Q: The target is an archaeal OB domain-containing protein: MRQSKSTHRAKKTQAYRQKVSELVADSPVHRIELVLLRVYPRRMVYSDQYVGPVAAACGRDETGIVGVVLWNEQIEKVKVGDVLRIESGWCRSRNGELVVSTGKNGTMQILHR
The starting binder is an antibody Fv, numbered sequentially along each chain: VH: QVQLQQPGTDLVKPGASVKLSCKASGYNLILYLMHWVKQRPGQGLEWIGNILLRNGQVNQNEKFKNKATLTVDKSSSTAYMHLSSLTSEDSAVYYCAIYKDGNSYWGQGTTLTVSS VL: DIVMTQSQKFMSTSVGDRVSVTCKASQNVIAFLAWYQQKPGQSPKALIYSADDRASGVPDRFTGSGSGTDFTLTISDVQSEDLTEYFCEQMYGVVHTFGGGTKLEIK

Predicted complex (target, then binder):
């Protein structure tokens, strides 16, 4: 198993990567990395906090599968199979299931296509 | 709607232990953290730790790691905090709280008095 | 641990005034900050989540602002029932921390 020696070159310790199995409802998601498995058709949402397109998706890591909510331009940037990183995001419960998104304060980047 | 029920008072002797309870009722709480907060008279709020109601996973302030033990009984939706080796510094109001759907829900607090 | 500092422990104000309570984090907490009101003998009551989102049922004279390390709770048109204590809480870290509190008093 390759351990900490290979990461010493950067001198910086990356933020801890949370796993799907560690997510809890109504809590921050500092950093999570997911393979997108499916992206569902977009729909328009009209709420007090957000007006615009939203797409449900699901992604996975080595510990499980979780719902993903994609907002606005995020929807067009992703493809099934992408590895996404969400930082400073949010986890919430929706119909008894956990979902992760950038929320209003987080970021998303595509690590691998 | 979330409701948290705590006993109002508890009186204990120095050196003893006590187990404080917080019974939760409401919709779909097993995915949420139950938080415990200490408030000494005339002082601010101090976060003790939390516990995930689903599986009993605990995160805890290191200051309290040798003082407080958090557990949950999922079947009764009741969280417990065991306080050991009580001193006068442990005399305080102890709250439980759940953050859900953009709101926080707090118990009314248990006033613990450790008297010599 | 992330230290939350409310530099003013007491603030004097009058009914009808505009007052601002400040809270400073020792580290970047993004916007994962809440404001609470606590009246004597009562549990804390949430006013603001996520730095600027008003909790349900809270009058619009309460507004939150700021991000990163510097946060402000502003009360416009202060009412007599607002003359009580206010705390901030960061919820960014695994370990949560509160500010020391700011008590609003009548001038």
């Amino acid at each position: 198993m390759r351990q900490s020696k290979s990461t010493h070159r950067a001198k910086k310790t990356q933020a801890y990567r949370q796993k799907v199995s560690e997510l809890v409802a109504d809590s921050p998601v500092h950093r999570i990395e997911l393979v997108l498995l499916r992206v569902y058709p977009r729909r328009m949402v009209y709420s007090d906090q957000y007006v615009g397109p939203v797409a449900a998706a699901c992604g996975r890591d080595e510990t499980g599968i979780v719902g993903v909510v994609l907002w606005n331009e995020q929807i067009e940037k992703v493809k099934v199979g992408d590895v996404l990183r969400i930082e400073s995001g949010w986890c919430r419960s929706r119909n008894g299931e956990l979902v992760v998104s950038t929320g209003k304060n987080g970021t998303m980047q595509i690590l691998h296509r | 709607q979330v409701q948290l029920q705590q006993p109002g008072t508890d009186l204990v002797k120095p050196g003893a232990s006590v187990k404080l309870s917080c019974k939760a009722s409401g919709y779909n709480l097993i995915l949420y953290l139950m938080h415990w907060v200490k408030q000494r008279p005339g002082q601010g709020l101090e976060w003790i730790g939390n516990i995930l109601l689903r599986n009993g996973q605990v995160n805890q302030n290191e200051k309290f790691k040798n003082k407080a033990t958090l557990t949950v009984d999922k079947s009764s939706s009741t969280a417990y905090m065991h306080l050991s080796s009580l001193t006068s510094e442990d005399s305080a109001v102890y709250y439980c709280a759940i953050y859900k759907d953009g709101n926080s829900y707090w118990g009314q607090g248990t006033t613990l008095t450790v008297s010599s | 641990d992330i230290v939350m500092t409310q530099s003013q422990k007491f603030m004097s104000t009058s009914v009808g005034d505009r007052v601002s309570v400040t809270c400073k984090a020792s580290q970047n907490v993004i916007a994962f900050l809440a404001w609470y009101q606590q009246k004597p003998g009562q549990s804390p009551k949430a006013l603001i989540y996520s730095a600027d989102d008003r909790a349900s049922g809270v009058p619009d004279r309460f507004t939150g602002s700021g991000s990163g390390t510097d946060f402000t709770l502003t009360i416009s048109d202060v009412q007599s029932e607002d003359l009580t204590e206010y705390f901030c809480e960061q919820m960014y870290g695994v370990v949560h921390t509160f500010g020391g509190g700011t008590k609003l008093e009548i001038k």
How does it sit?

A: All structures and outcomes here are computed by a model, and real binding may differ. VH lies along target Val24, Ala25 and Asp26, and reaches Gly96 and Leu98. VL covers target Pro28, His30, Ser88 and Trp90, while VL Asp52 and Asp53 form salt bridges with target Lys104.

Q: VH Tyr99, in CDR-H3, grazes target Asp26. In which direction does histidine in its place push predicted binding?

A: Nowhere; it stays about level, and the parent sequence stands. Histidine also only grazes Asp26, so probably little is at stake.

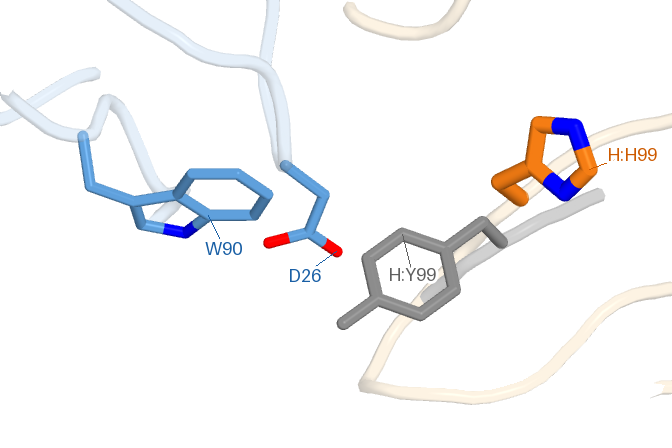
Histidine (orange) in place of VH Tyr99 (gray), with target Asp26 and Trp90 (blue). Here and below, any dashes link polar atoms that lie close in one sampled model; the text counts only contacts that most of the models share.

Q: VH Tyr32, in CDR-H1, rests against target Ala25 and Asp26. Does histidine in its place favour binding or disfavour it?

A: The model favours it, and this mutant becomes the parent sequence. Histidine keeps both contacts and adds a hydrogen bond to Asp26. A ring NH suits a carboxylate, which may explain the gain.

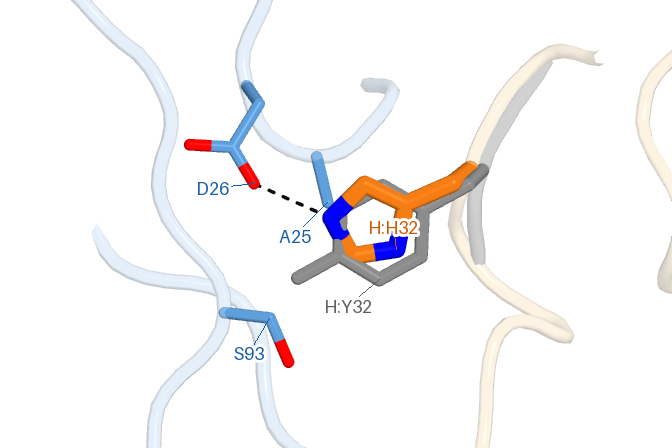
Histidine in place of VH Tyr32, with target Ala25, Asp26 and Ser93.

Q: VL Asp53, in CDR-L2, pairs with target Lys104. Does glutamine in its place represent a predicted improvement?

A: No, a regression, so Asp53 stays. Neutral glutamine only brushes Lys104. The lost salt bridge may contribute, though one substitution cannot show that the charge is required.

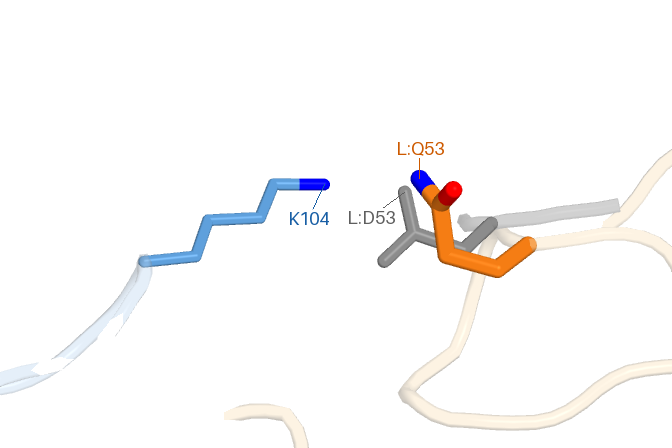
Glutamine in place of VL Asp53, with target Lys104.

Q: VH His32 touches target Ala25 and hydrogen-bonds to Asp26. VH Asp101, in CDR-H3, has a backbone hydrogen bond to Asp26, despite their like charges. Is predicted binding diminished with glutamine in place of His32 and leucine in place of Asp101?

A: Yes, greatly, and both are dropped. The model cannot place this mutant with confidence. Disturbing two partners of Asp26 may be too much, but neither change can be blamed individually.

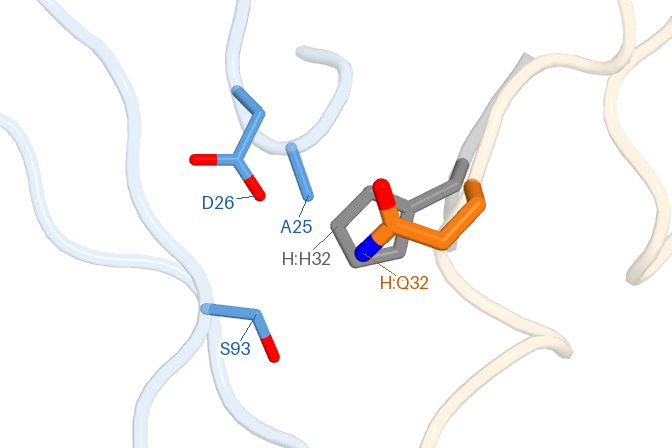
Glutamine in place of VH His32, laid onto the earlier pose, with target Ala25, Asp26 and Ser93.

Q: VL Phe32, in CDR-L1, lies against target Pro28, Ser88 and Trp90. Say what glutamate in its place does to the modelled interaction.

A: It loosens it severely, so Phe32 stays. No reliable pose emerges. Proline and tryptophan offer nonpolar surfaces that suit an aromatic ring and would probably accommodate a charge poorly.

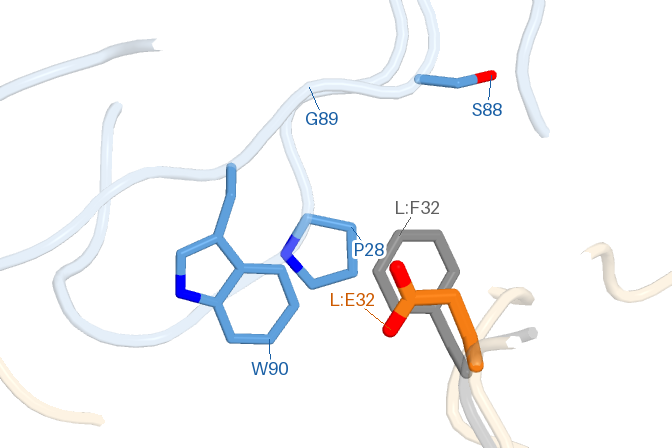
Glutamate in place of VL Phe32, with target Pro28, Ser88, Gly89 and Trp90.

Q: VH Asp101 has its backbone bond to target Asp26, acid beside acid. Which way does lysine in its place push predicted binding?

A: Sharply downward, and Asp101 stays. The backbone bond survives and the like-charge pairing goes, so the contacts do not explain the loss. Aspartate may help shape the loop, or suit the nearby target Arg92.

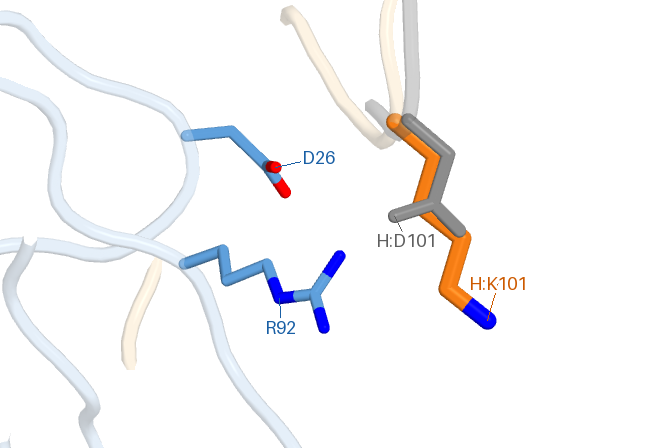
Lysine in place of VH Asp101, with target Asp26 and Arg92.

Q: VL Ile30, in CDR-L1, now lightly touches target Ser88 and Asn105. Does the model favour methionine in its place?

A: It disfavours it, and Ile30 remains. Methionine presses more closely against Ser88, but Asn105 is left behind and the binder moves. The longer side chain may gain one contact at the expense of the overall fit.

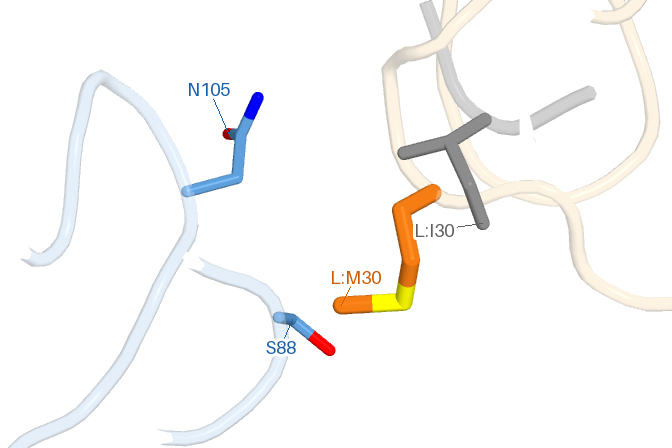
Methionine in place of VL Ile30, with target Ser88 and Asn105.

Q: VH Leu31, in CDR-H1, bonds backbone to backbone with target Ala25 and touches Leu98. VL Tyr92, in CDR-L3, leans on target His30, with a backbone hydrogen bond too. Are phenylalanine in place of Leu31 and leucine in place of Tyr92 a predicted improvement?

A: No, a regression, and neither is kept. Both new residues retain those contacts, but the binder repositions and VL Phe32 loses target Ser88. That may be the cost, and either change could cause it.

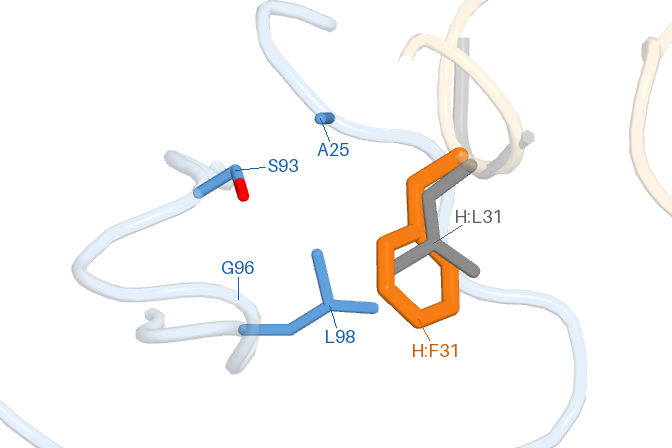
Phenylalanine in place of VH Leu31, with the old binder laid onto the new pose and target Ala25, Ser93, Gly96 and Leu98.

Q: VH Leu52, in CDR-H2, sits against target Val24, and VL Met91, in CDR-L3, skims target Pro28. Is predicted binding diminished with asparagine in place of Leu52 and arginine in place of Met91?

A: No, it is enhanced, and both enter the parent sequence. Asparagine only skims Val24, arginine only skims Pro28, and the binder settles differently. These slight contacts do not explain the gain, and neither change can take the credit alone.

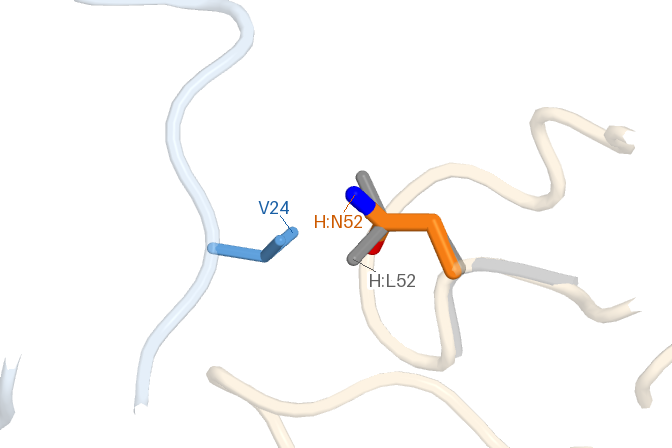
Asparagine in place of VH Leu52, with the old binder laid onto the new pose and target Val24.

Q: VH Asn59, in CDR-H2, brushes target Arg9, and VH Asp101 still bonds to target Asp26. Say what glutamine in place of Asn59 and tryptophan in place of Asp101 do to the modelled interaction.

A: They loosen it greatly, and both are discarded. Glutamine finds no lasting contact, tryptophan keeps the backbone bond, and the binder moves. Every mutant lacking Asp101 fares badly, which casts suspicion there, although this pair does not isolate it.

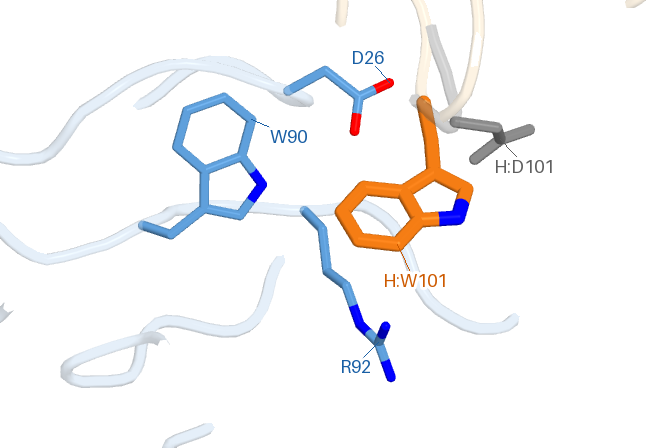
Tryptophan in place of VH Asp101, with target Asp26, Trp90 and Arg92.

Q: VH Val58, in CDR-H2, has a backbone-to-backbone hydrogen bond with target Arg9, and VL Phe32 covers target Pro28, Ser88 and Trp90. Where do isoleucine in place of Val58 and serine in place of Phe32 push predicted binding?

A: Far downward, so the parent sequence stands. The binder sits differently, isoleucine has no stable contact, and serine just reaches Pro28. Losing the ring is a likely cause, as with glutamate, but the lost Arg9 bond may also matter.

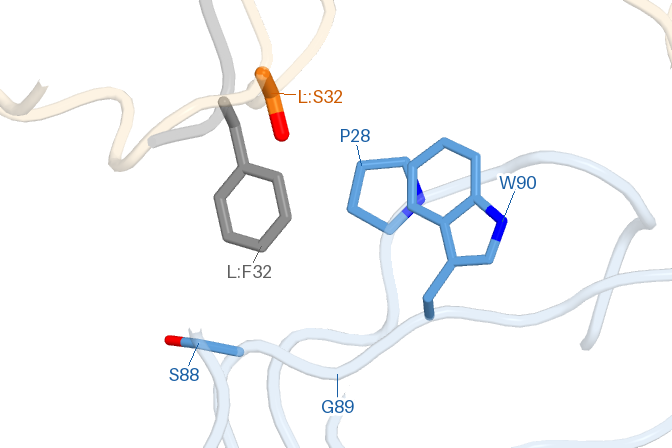
Serine in place of VL Phe32, with target Pro28, Ser88, Gly89 and Trp90.

Q: VL Tyr92 contacts target His30 through packing and a backbone hydrogen bond. Does the model favour or disfavour tryptophan in its place?

A: It favours it, and Trp92 joins the parent sequence. As the binder adjusts, tryptophan keeps both His30 interactions, lies against target Ala15, Pro28 and Ser88, and hydrogen-bonds to the backbone of target Thr13. The larger ring seems to fill available space while supplying an NH donor.

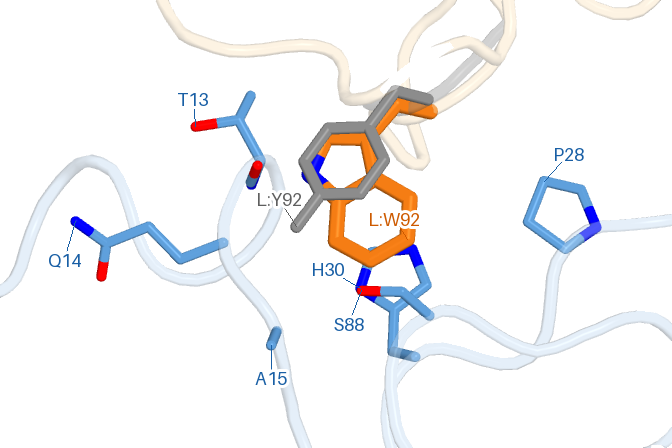
Tryptophan in place of VL Tyr92, with target Thr13, Ala15, Pro28, His30 and Ser88.

Q: VH Tyr27, in CDR-H1, grazes target Asn95 and Gly96. Is asparagine in its place a predicted improvement?

A: No; it is about the same, and Tyr27 stays. Asparagine makes no consistent contact, suggesting that this fringe contributes little.

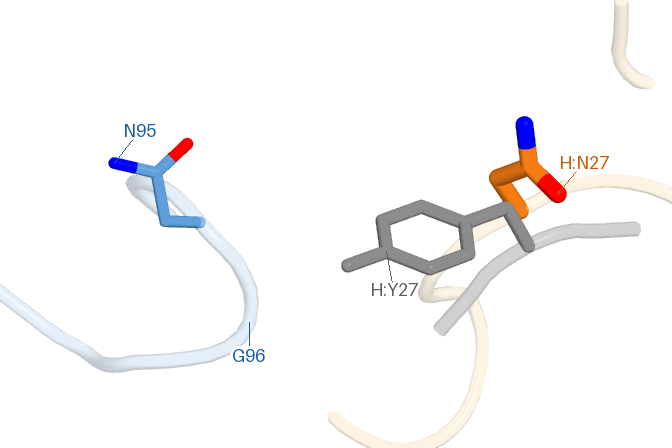
Asparagine in place of VH Tyr27, with target Asn95 and Gly96.

Q: VH Leu31 bonds to the backbone of target Ala25 and nestles against Gly96 and Leu98. Is predicted binding diminished with lysine in its place?

A: Yes, diminished, so Leu31 stays. Lysine keeps all those contacts, but its charge may sit poorly beside Leu98. With phenylalanine also appearing in a poorer mutant, leucine's size may matter along with its nonpolar character.

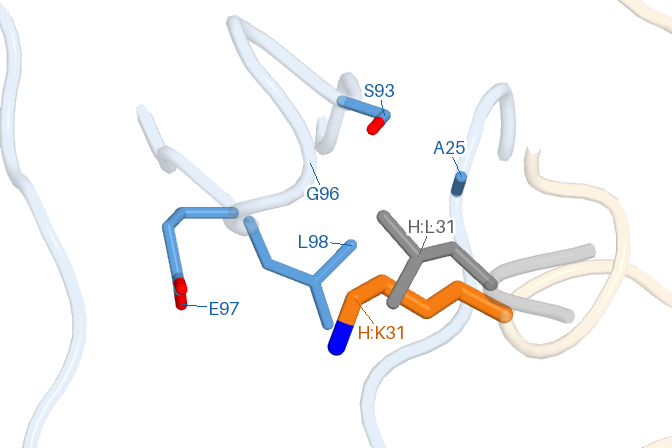
Lysine in place of VH Leu31, with target Ala25, Gly96, Glu97 and Leu98.

Q: VL Asp53 still forms its salt bridge with target Lys104. Say what leucine in its place does to the modelled interaction.

A: Nothing notable; it holds, and the parent sequence keeps Asp53. Leucine only brushes target Gln49 and Lys104. The bridge is evidently dispensable here, perhaps because VL Asp52 also pairs with Lys104. Charge alone therefore cannot explain the glutamine result, which comes from an earlier parent sequence.

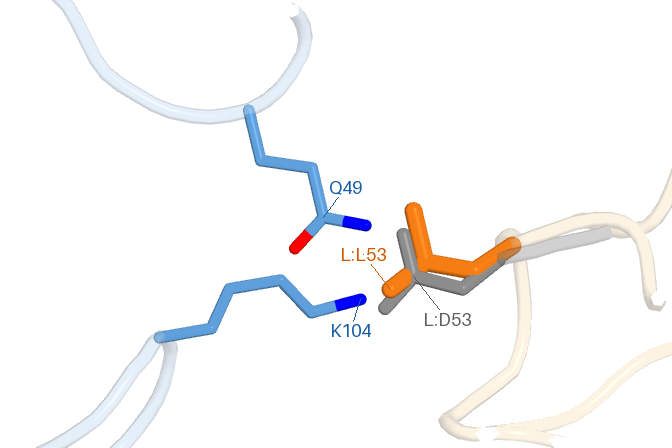
Leucine in place of VL Asp53, with target Gln49 and Lys104.

Q: VH His32 touches target Ala25 and Asp26, hydrogen-bonding to the latter. In which direction does restoring tyrosine in its place push predicted binding?

A: Neither way to speak of, and His32 is retained. Tyrosine keeps the packing and loses the hydrogen bond, while VH Asn28 gains one to the backbone of target Gly96. That may compensate, so histidine's earlier advantage seems to depend on the surrounding design.

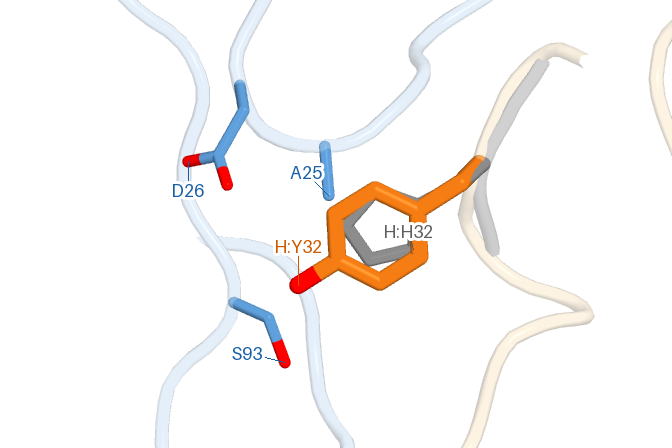
Tyrosine in place of VH His32, with target Ala25, Asp26 and Ser93.

Q: Which design is best overall?

A: The one carrying VH His32 and Asn52 with VL Arg91 and Trp92. It is predicted to bind far better than the starting design, with a confidently modelled interface.

Its sequence is: VH: QVQLQQPGTDLVKPGASVKLSCKASGYNLILHLMHWVKQRPGQGLEWIGNINLRNGQVNQNEKFKNKATLTVDKSSSTAYMHLSSLTSEDSAVYYCAIYKDGNSYWGQGTTLTVSS VL: DIVMTQSQKFMSTSVGDRVSVTCKASQNVIAFLAWYQQKPGQSPKALIYSADDRASGVPDRFTGSGSGTDFTLTISDVQSEDLTEYFCEQRWGVVHTFGGGTKLEIK

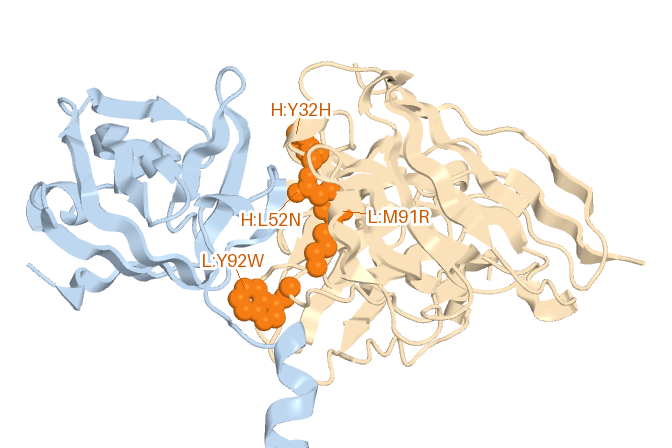
The final complex, with the target pale blue, the binder pale orange and side chains that differ from the start as orange spheres.

Q: What does this target want from a binder?

A: The predictions favour aromatic rings around target Pro28: VL Phe32 against Ser88 and Trp90, and VL Trp92 reaching His30, Ala15 and the Thr13 backbone. Along target Ala25 and Asp26, they favour nonpolar VH Leu31, a histidine or tyrosine ring at VH 32, and VH Asp101 despite its like charge. VH Asn52 and VL Arg91 are supported only as a pair.

Target Lys104 pairs with two VL aspartates, though leucine can stand in for Asp53, and VH 27 and 99 tolerate the changes tried. The predictions argue against losing the VL Phe32 ring, replacing VH Asp101, or using lysine at VH 31, methionine at VL 30 or glutamine at VL 53.